Engineer: The target is the cobalamin (vitamin B12) biosynthesis protein CbiX from Bacillota, possibly a single domain of it.

Target sequence: MDRGIIILGHGSKAPEALETLKKIAEMVRVSLGDGIVEIASLQFNKPDLPEAIQTVIAKGARKVIIIPLFLYNGIHMQEDIPAVIAEQKDKNPGVEIVLAKNLGADDRIVGVLLDRIKEVS

Starting binder: SNLNVDEMSPEEVLMAYLMFEGVSSIEDMIKKGDDSEEAQKQKKAIKELMKLLVKADPKHLEVFVKMLEYVENPEAKKELEEFRKELEEVIANQ

Folding the sequences together gives this model.
Amino acid sequence: MDRGIIILGHGSKAPEALETLKKIAEMVRVSLGDGIVEIASLQFNKPDLPEAIQTVIAKGARKVIIIPLFLYNGIHMQEDIPAVIAEQKDKNPGVEIVLAKNLGADDRIVGVLLDRIKEVS
Amino acid sequence: SNLNVDEMSPEEVLMAYLMFEGVSSIEDMIKKGDDSEEAQKQKKAIKELMKLLVKADPKHLEVFVKMLEYVENPEAKKELEEFRKELEEVIANQ
Repeated sequence: MDRGIIILGHGSKAPEALETLKKIAEMVRVSLGDGIVEIASLQFNKPDLPEAIQTVIAKGARKVIIIPLFLYNGIHMQEDIPAVIAEQKDKNPGVEIVLAKNLGADDRIVGVLLDRIKEVS
Repeated sequence: SNLNVDEMSPEEVLMAYLMFEGVSSIEDMIKKGDDSEEAQKQKKAIKELMKLLVKADPKHLEVFVKMLEYVENPEAKKELEEFRKELEEVIANQ
């Protein structure tokens, strides 16, 4: 398998935030079977995105898929992440690097919340 | 008061993450000075999601308060402290 997945968070000084991101990445890894799944953070935490990209490539990935777990889709974040990807593509010419759509406030997430509200109402 | 991520279901982990991400997103918007109409719509949507998270399980207010300890930007902290009162009202009205 030549696919590496990077679950990308904002980063936080709150240790619990990093712990939840790590757990989400582990759940994704298990759900995909054997696979290369790493976390990355834009700030405060390691690894950063360049480090995570190099890690999945070192593990054998030739296609890197970056999944931003962000609710907010800011112009600067969209510019900064693509700039990192461009630089990493230049350094690794045989590797495909793809940026997925950010998480957002998806209707499936809201649906689960509404079900839970109904259960306690 | 401390989350034990290893004892949480996948849904509980995702909901806690969304609270952390909501606070981080709002702080980031304020730090960057993003006053665009689109950013304001996203901020409003994030706040409504956080109210739903607290309504679904009051423990998510504890997650919010914990994350607030780490918010350093003074404008963001002020706005999030005001929003905390709205979250407390969600619990009080259940």

Analyst: All structures and binding outcomes here are computed, not measured.

Engineer: What does Leu3Asn+Ser25Gln do to the starting binder, our template?

Analyst: It is predicted to weaken binding. Residue 3, in a loop, loses its hold on the target's Glu16. In helix 1, Gln25 reaches further than serine, meeting the target's Tyr72 and hydrogen bonding to the Leu71 backbone. However, the binder's Glu21 loses its hydrogen bonds to that backbone and to His10, so the new bond may come at a neighbor's expense.

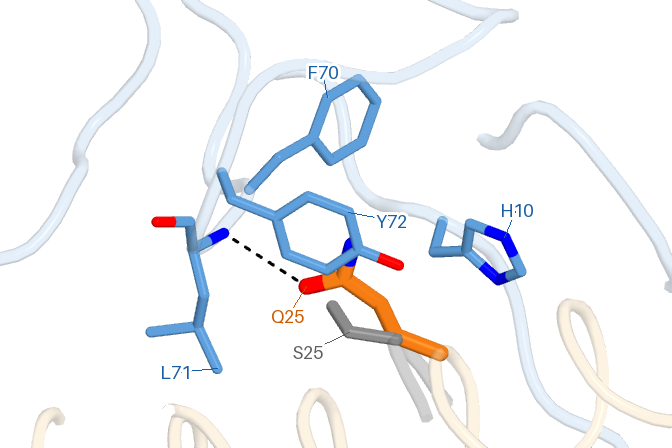
Ser25Gln near target His10, Leu71 and Tyr72, with the old side chain gray, the new one orange and target residues blue. Here and below, any dashes link polar atoms that lie close in one sampled model; only those that persist from model to model count as bonds in the text.

Engineer: How does Leu18Tyr+Glu21Gly fare?

Analyst: Predicted binding is much weaker. Tyr18 settles against the target's Leu71, Leu103 and Ile109, which leucine only grazed. But glycine gives up Glu21's hydrogen bonds and its packing against the target's Phe70 and Leu71. That loss probably outweighs the gain, and glycine also tends to loosen helices.

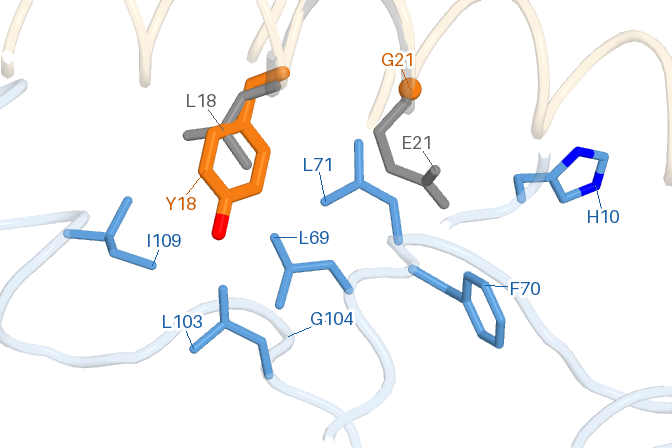
Leu18Tyr+Glu21Gly with target His10, Phe70, Leu71, Leu103 and Ile109.

Engineer: What about Pro10Leu, in helix 1?

Analyst: Predicted binding is essentially unchanged, so the template stays. Both residues rest on the target's Met27, and either nonpolar side chain seems adequate.

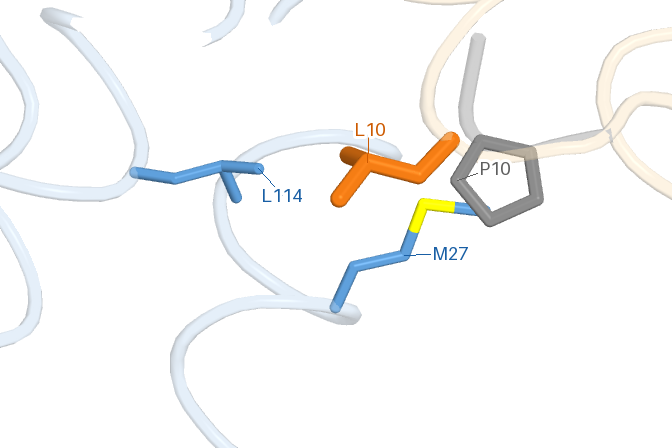
Pro10Leu beside target Met27 and Leu114.

Engineer: And Val13Gln+Ser25Tyr+Gln42Met?

Analyst: This mutant is far less likely to bind, by the model. It has no reliable placement, so its contacts can't explain the result. In the template, Val13 lies against the target's Thr20, Lys23 and Met27, and Gln42 hydrogen bonds to the Asn73 backbone, which methionine's side chain cannot do.

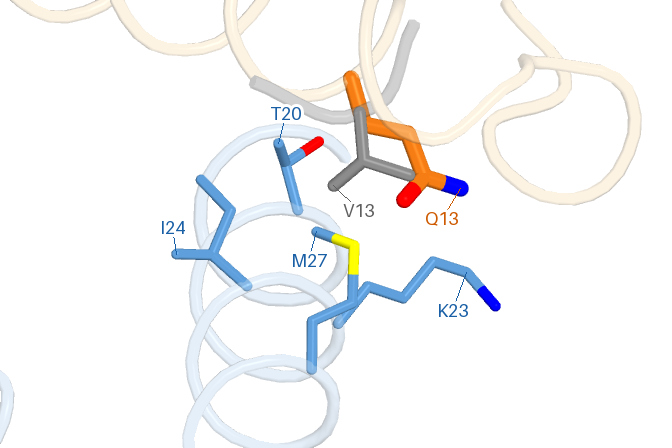
Val13Gln with target Thr20, Lys23, Ile24 and Met27.

Engineer: What happens with Val13Thr+Leu18Glu+Glu72Val?

Analyst: It is predicted to destabilize the complex severely, again leaving the binder's position uncertain. Glu18 would put a charge near the target's hydrophobic Leu71, Leu103 and Ile109. Thr13 adds polarity, and Val72 cannot keep the salt bridge to the target's Lys13. Any of these could contribute.

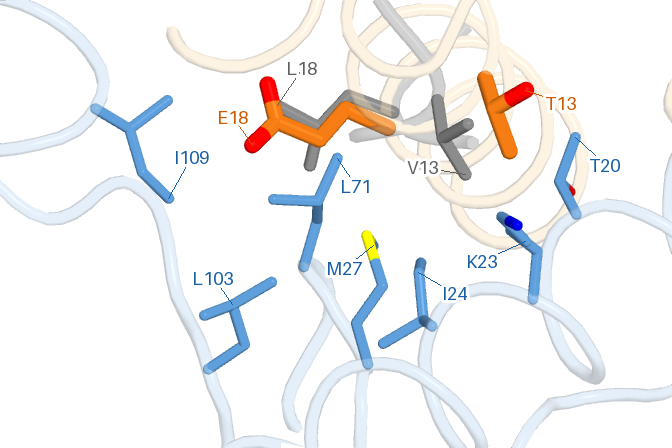
Leu18Glu and Val13Thr overlaid on the template's pose, near target Thr20, Lys23, Leu71 and Ile109.

Engineer: How about Tyr17Trp+Lys55Glu?

Analyst: Predicted binding is far weaker. Tyr17, in helix 1, nestles among the target's Thr20, Leu21, Ile24 and Leu69 and hydrogen bonds to the Leu69 backbone. Tryptophan reaches Leu103 but loses Leu21 and that bond. Residue 55 still touches the target's Ile117, so the missing tyrosine is the likelier cause.

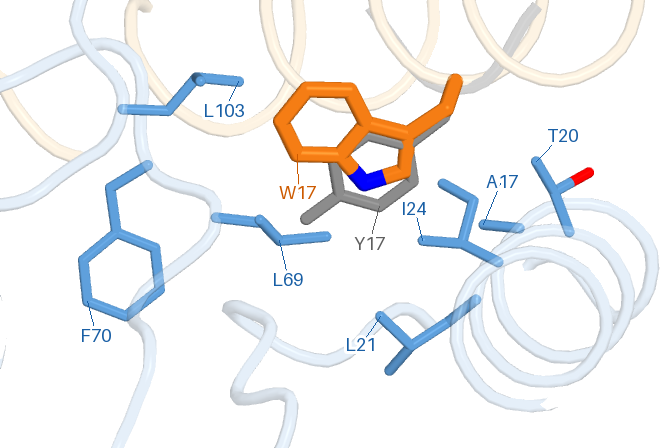
Tyr17Trp among target Thr20, Leu21, Ile24, Leu69 and Leu103.

Engineer: What comes of Phe20Trp+Ile46Val+Ala56Pro?

Analyst: The mutant is predicted to weaken binding greatly. Trp20 trades the target's Glu16 for Ser12, and the shorter Val46 no longer reaches Tyr72. Proline may distort helix 2, which would fit the binder's Leu49 and Leu52 both leaving the target's Leu113.

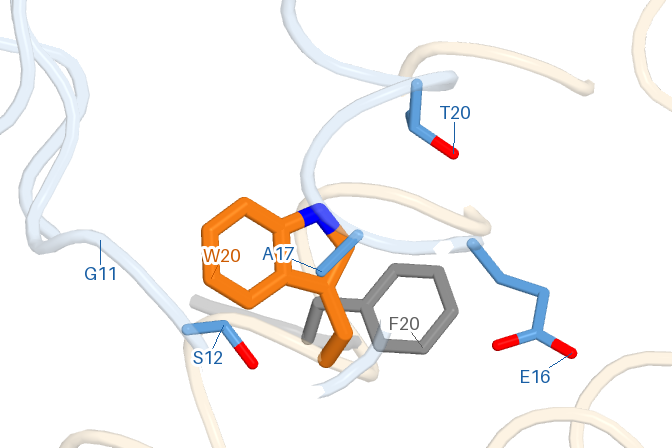
Phe20Trp with target Ser12, Glu16, Ala17 and Thr20.

Engineer: And Val13Ala+Glu21Ile+Asp28Tyr?

Analyst: By the model, it is less likely to bind. Ala13 keeps only the target's Lys23. Ile21 touches Leu71 but cannot make glutamate's hydrogen bonds, and the binder's Tyr17 loses its bond to Leu69. Tyr28 adds packing on the target's His10, Tyr72 and Met77, apparently too little to compensate.

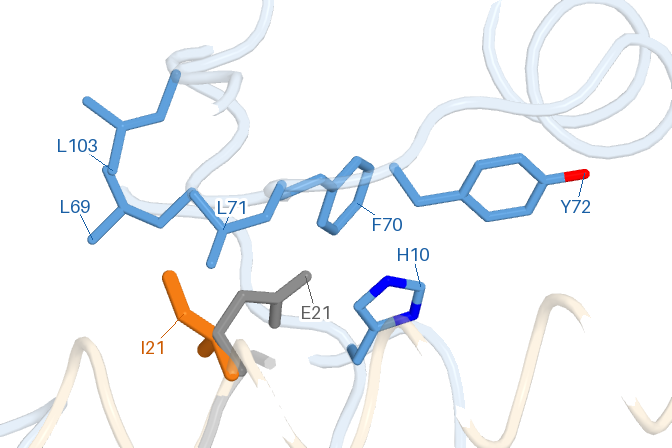
Glu21Ile near target His10, Phe70 and Leu71.

Engineer: What does Ser25Met+Leu53Phe+Lys66Leu give?

Analyst: It is predicted to destabilize the complex markedly. Met25 meets the target's Tyr72, and Phe53 stays on Leu113. Leu66, in helix 3, still touches Glu16 but lacks the charge for lysine's salt bridge. The binder's Glu11 also loses its salt bridge to Arg116, and Glu21 its bond to His10. Losing these polar links plausibly explains the drop.

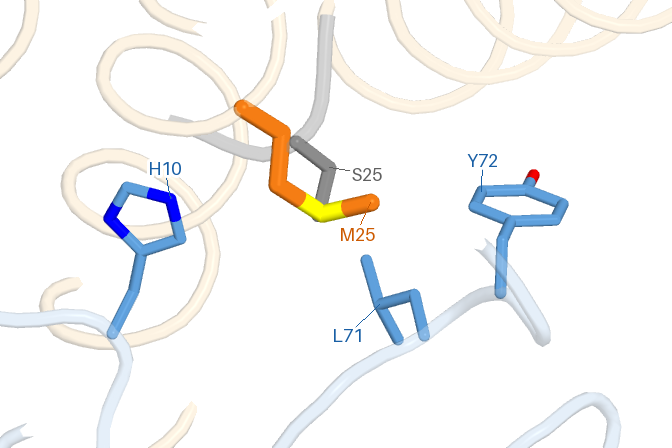
Ser25Met beside target His10, Leu71 and Tyr72.

Engineer: What about Lys55Gln alone?

Analyst: Predicted binding stays about the same, and the template is retained. Both side chains lean on the target's Ile117, suggesting that this helix 2 position needs no positive charge.

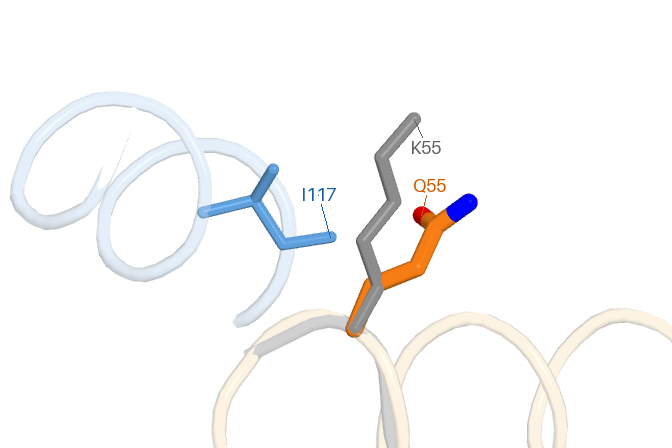
Lys55Gln against target Ile117.

Engineer: And Leu49Arg, also in helix 2?

Analyst: Predicted binding is weaker. Leucine bridges the target's Leu71 and Leu113, whereas arginine touches Val110 instead. The binder's Leu52 comes away from Leu113 and Ile117, and Glu11 loses its salt bridge. A long, charged side chain seems ill suited to this hydrophobic patch.

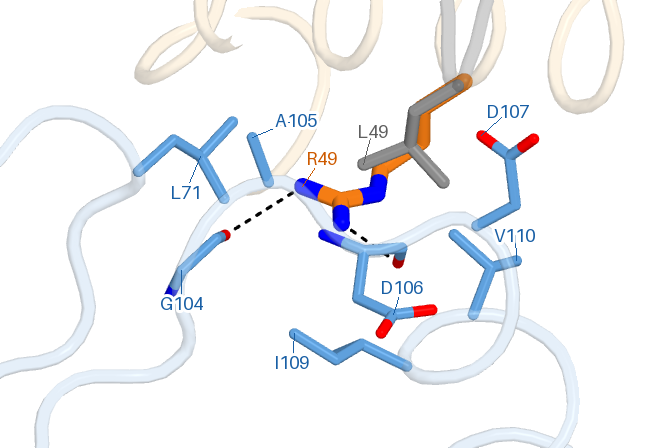
Leu49Arg with target Leu71, Ile109 and Val110.

Engineer: How does Met67Glu do?

Analyst: It is predicted to strengthen binding and becomes the template. In helix 3, methionine only brushed the target's Ser12 and Ala14. Glutamate hydrogen bonds to Ser12, so an acceptor appears to suit this polar loop. The binder's Val5 also gains contact with the target's Thr20.

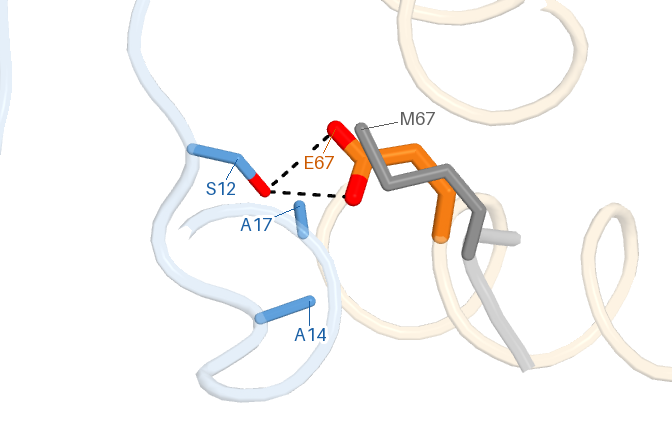
Met67Glu near target Ser12, Ala14 and Ala17.

Engineer: On that template, what does Asp28Ile+Tyr70Phe do?

Analyst: The pair is predicted to stabilize the complex, and both substitutions carry forward. In helix 1, aspartate hardly met the target, while Ile28 sits against its His10 and Tyr72 rings, although the binder's Ser24 leaves His10. The binder's Phe70 keeps tyrosine's contacts with the target's Lys13 and Ala14. The added nonpolar packing is the likelier source of the gain, but neither substitution appears alone.

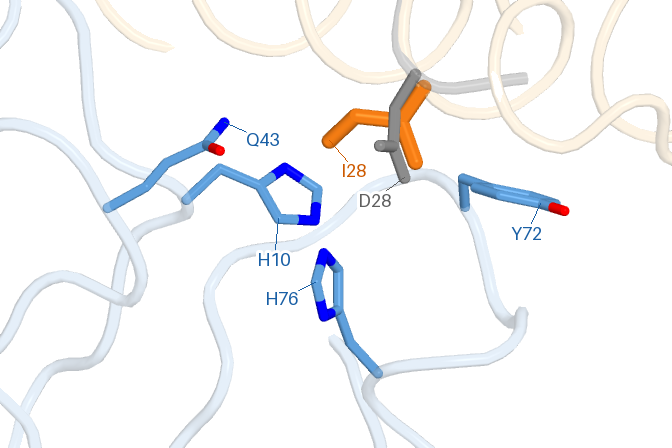
Asp28Ile with target His10, Tyr72 and His76.

Engineer: What about Phe20Leu+Ser25Glu+Ala56Ser?

Analyst: This mutant is much less likely to bind, by the model, and its docking is too uncertain to interpret. It removes the helix 1 ring that covers the target's Glu16 and Ala17, but the other substitutions could matter too.

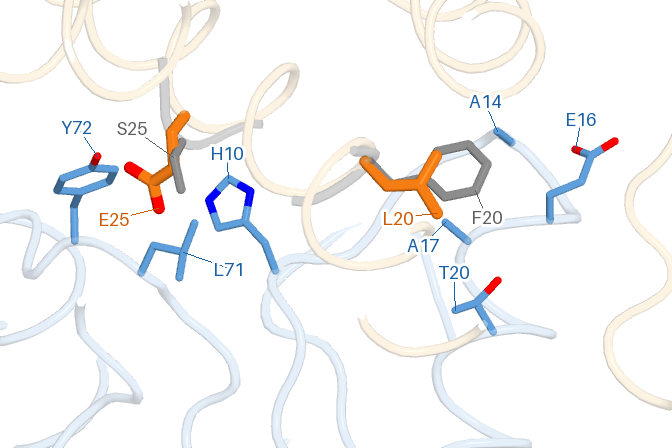
Phe20Leu and Ser25Glu near target His10, Glu16, Ala17 and Tyr72.

Engineer: And Lys32Tyr+Asp35Thr+Lys55Met?

Analyst: Predicted binding is stronger, making this the new template. Tyr32, in helix 1, keeps lysine's contact with the target's Ile75, and Met55 keeps the one with Ile117. Uncharged side chains may suit those isoleucines better. Loop residue 35 makes no lasting contact either way. The binder's Ser25 gains a hydrogen bond to the target's Tyr72 backbone, and Ile28 reaches His76. The credit belongs to the set.

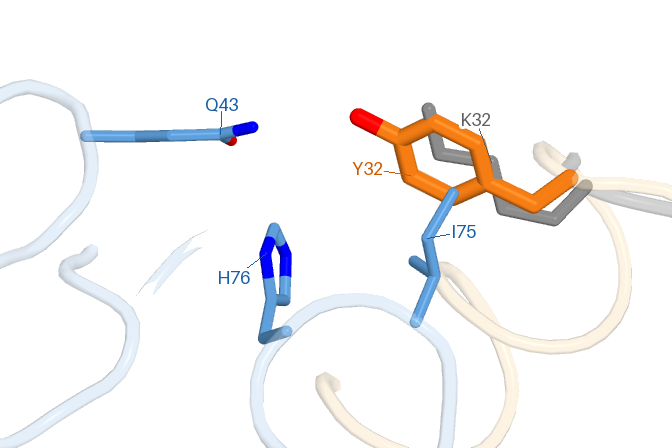
Lys32Tyr beside target Ile75 and His76.

Engineer: What happens with Leu14Phe+Ser25Asp+Phe70Met?

Analyst: Predicted binding is about level, so it is not adopted. Phe14 fills space by the target's Ile24, Leu103 and Ile109 that leucine scarcely reached, and Met70 preserves the contacts with Lys13 and Ala14. Asp25 hydrogen bonds to the target backbone at Leu71 as well as Tyr72, but the binder's Glu21 lets go of Leu71. As with Gln25, the two positions may compete, and gains and losses seem to cancel.

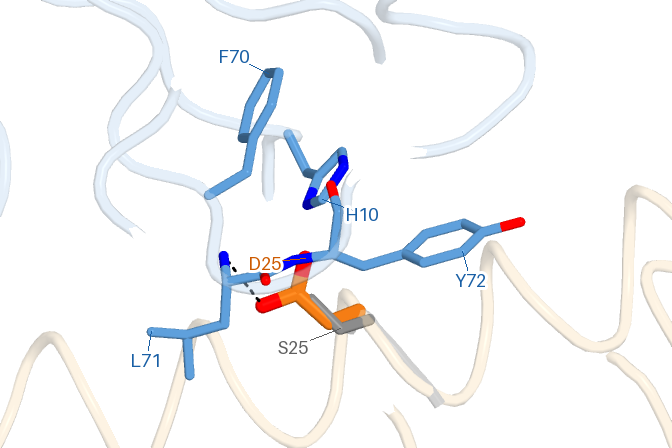
Ser25Asp with target His10, Leu71 and Tyr72.

Engineer: How does Phe20Leu+Gln42Pro+Leu52Ile fare?

Analyst: It is predicted to weaken binding sharply, with no dependable arrangement to inspect. Besides removing the ring at 20, it puts proline in helix 2, where Gln42 bonded to the target's Asn73, and reshapes the side chain facing Leu113 and Ile117. The effects cannot be separated.

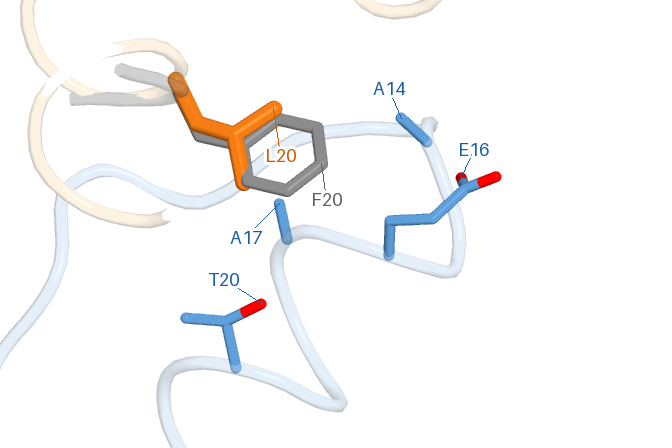
Phe20Leu near target Ala14, Glu16, Ala17 and Thr20.

Engineer: And Phe20Met+Asp34Asn+Ala56Asp?

Analyst: Predicted binding is much weaker, which the contacts don't readily explain. Met20 still covers the target's Glu16 and Ala17 and adds Thr20. Loop residue Asn34 keeps the hydrogen bond to Tyr72, though not the packing, and Asp56 even gains a salt bridge to Arg116. Extra contacts need not mean a better fit.

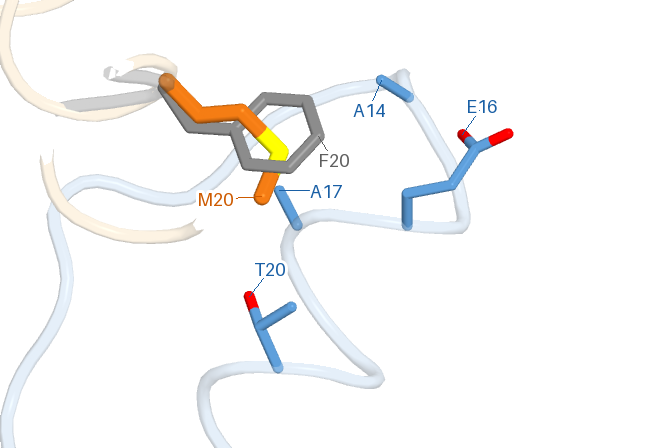
Phe20Met with target Ala14, Glu16, Ala17 and Thr20.

Engineer: What does Gln42Arg do alone?

Analyst: It is predicted to destabilize the complex greatly. Arginine lies against the target's Tyr72 and gives up glutamine's hydrogen bond to the Asn73 backbone. In helix 1, the binder's Glu11, Tyr17 and Leu18 lose contact with the target's Val112, Thr20 and Ile109, respectively. Since the methionine and proline mutants also fare poorly, glutamine's length and amide probably help seat the binder.

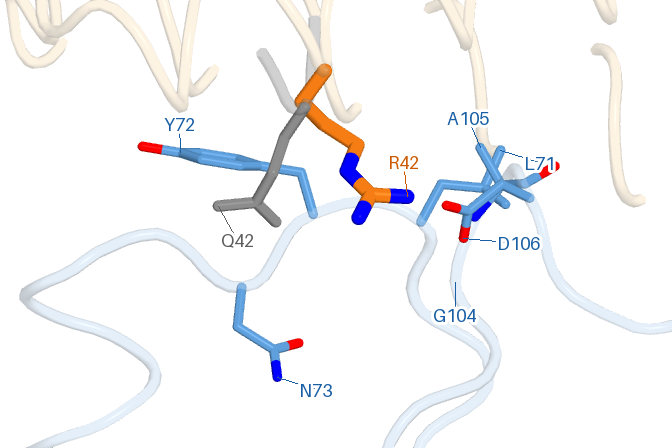
Gln42Arg near target Leu71, Tyr72 and Asn73.

Engineer: Which design is best overall?

Analyst: The template carrying Asp28Ile+Lys32Tyr+Asp35Thr+Lys55Met+Met67Glu+Tyr70Phe. It is far more likely to bind than the starting design, by the model, and its interface is predicted with confidence.

Final binder: SNLNVDEMSPEEVLMAYLMFEGVSSIEIMIKYGDTSEEAQKQKKAIKELMKLLVMADPKHLEVFVKELEFVENPEAKKELEEFRKELEEVIANQ

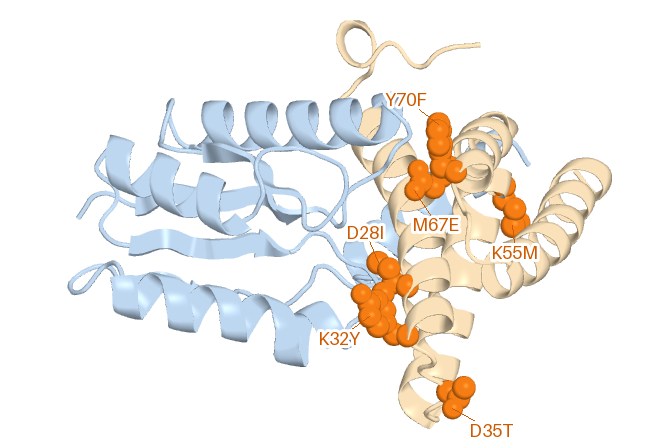
The final complex, with the target pale blue, the binder pale orange and side chains that differ from the start as orange spheres.

Engineer: So what does this target want from a binder?

Analyst: The predictions favor hydrophobic packing held in place by specific hydrogen bonds. In helix 1, that means Tyr17 bonding to the target's Leu69 backbone, Glu21 to His10 and the Leu71 backbone, and Val13 and Phe20 against the helix bearing the target's Thr20. That evidence comes from combined substitutions. Single substitutions support Gln42 at the target's Asn73, Leu49 at Leu71 and Glu67 at Ser12.

At the edges, the predictions favor nonpolar or aromatic side chains at binder positions 28, 32 and 55, facing the target's Tyr72, Ile75 and Ile117. They also favor keeping the salt bridges from the binder's Glu11, Lys66 and Glu72 to the target's Arg116, Glu16 and Lys13. Binder positions 10 and 55 tolerate some variation.

By the model, the things to avoid are arginine at binder position 42 or 49 and, less certainly, proline within helix 2, bulky residues at 25, and new contacts that displace an existing hydrogen bond.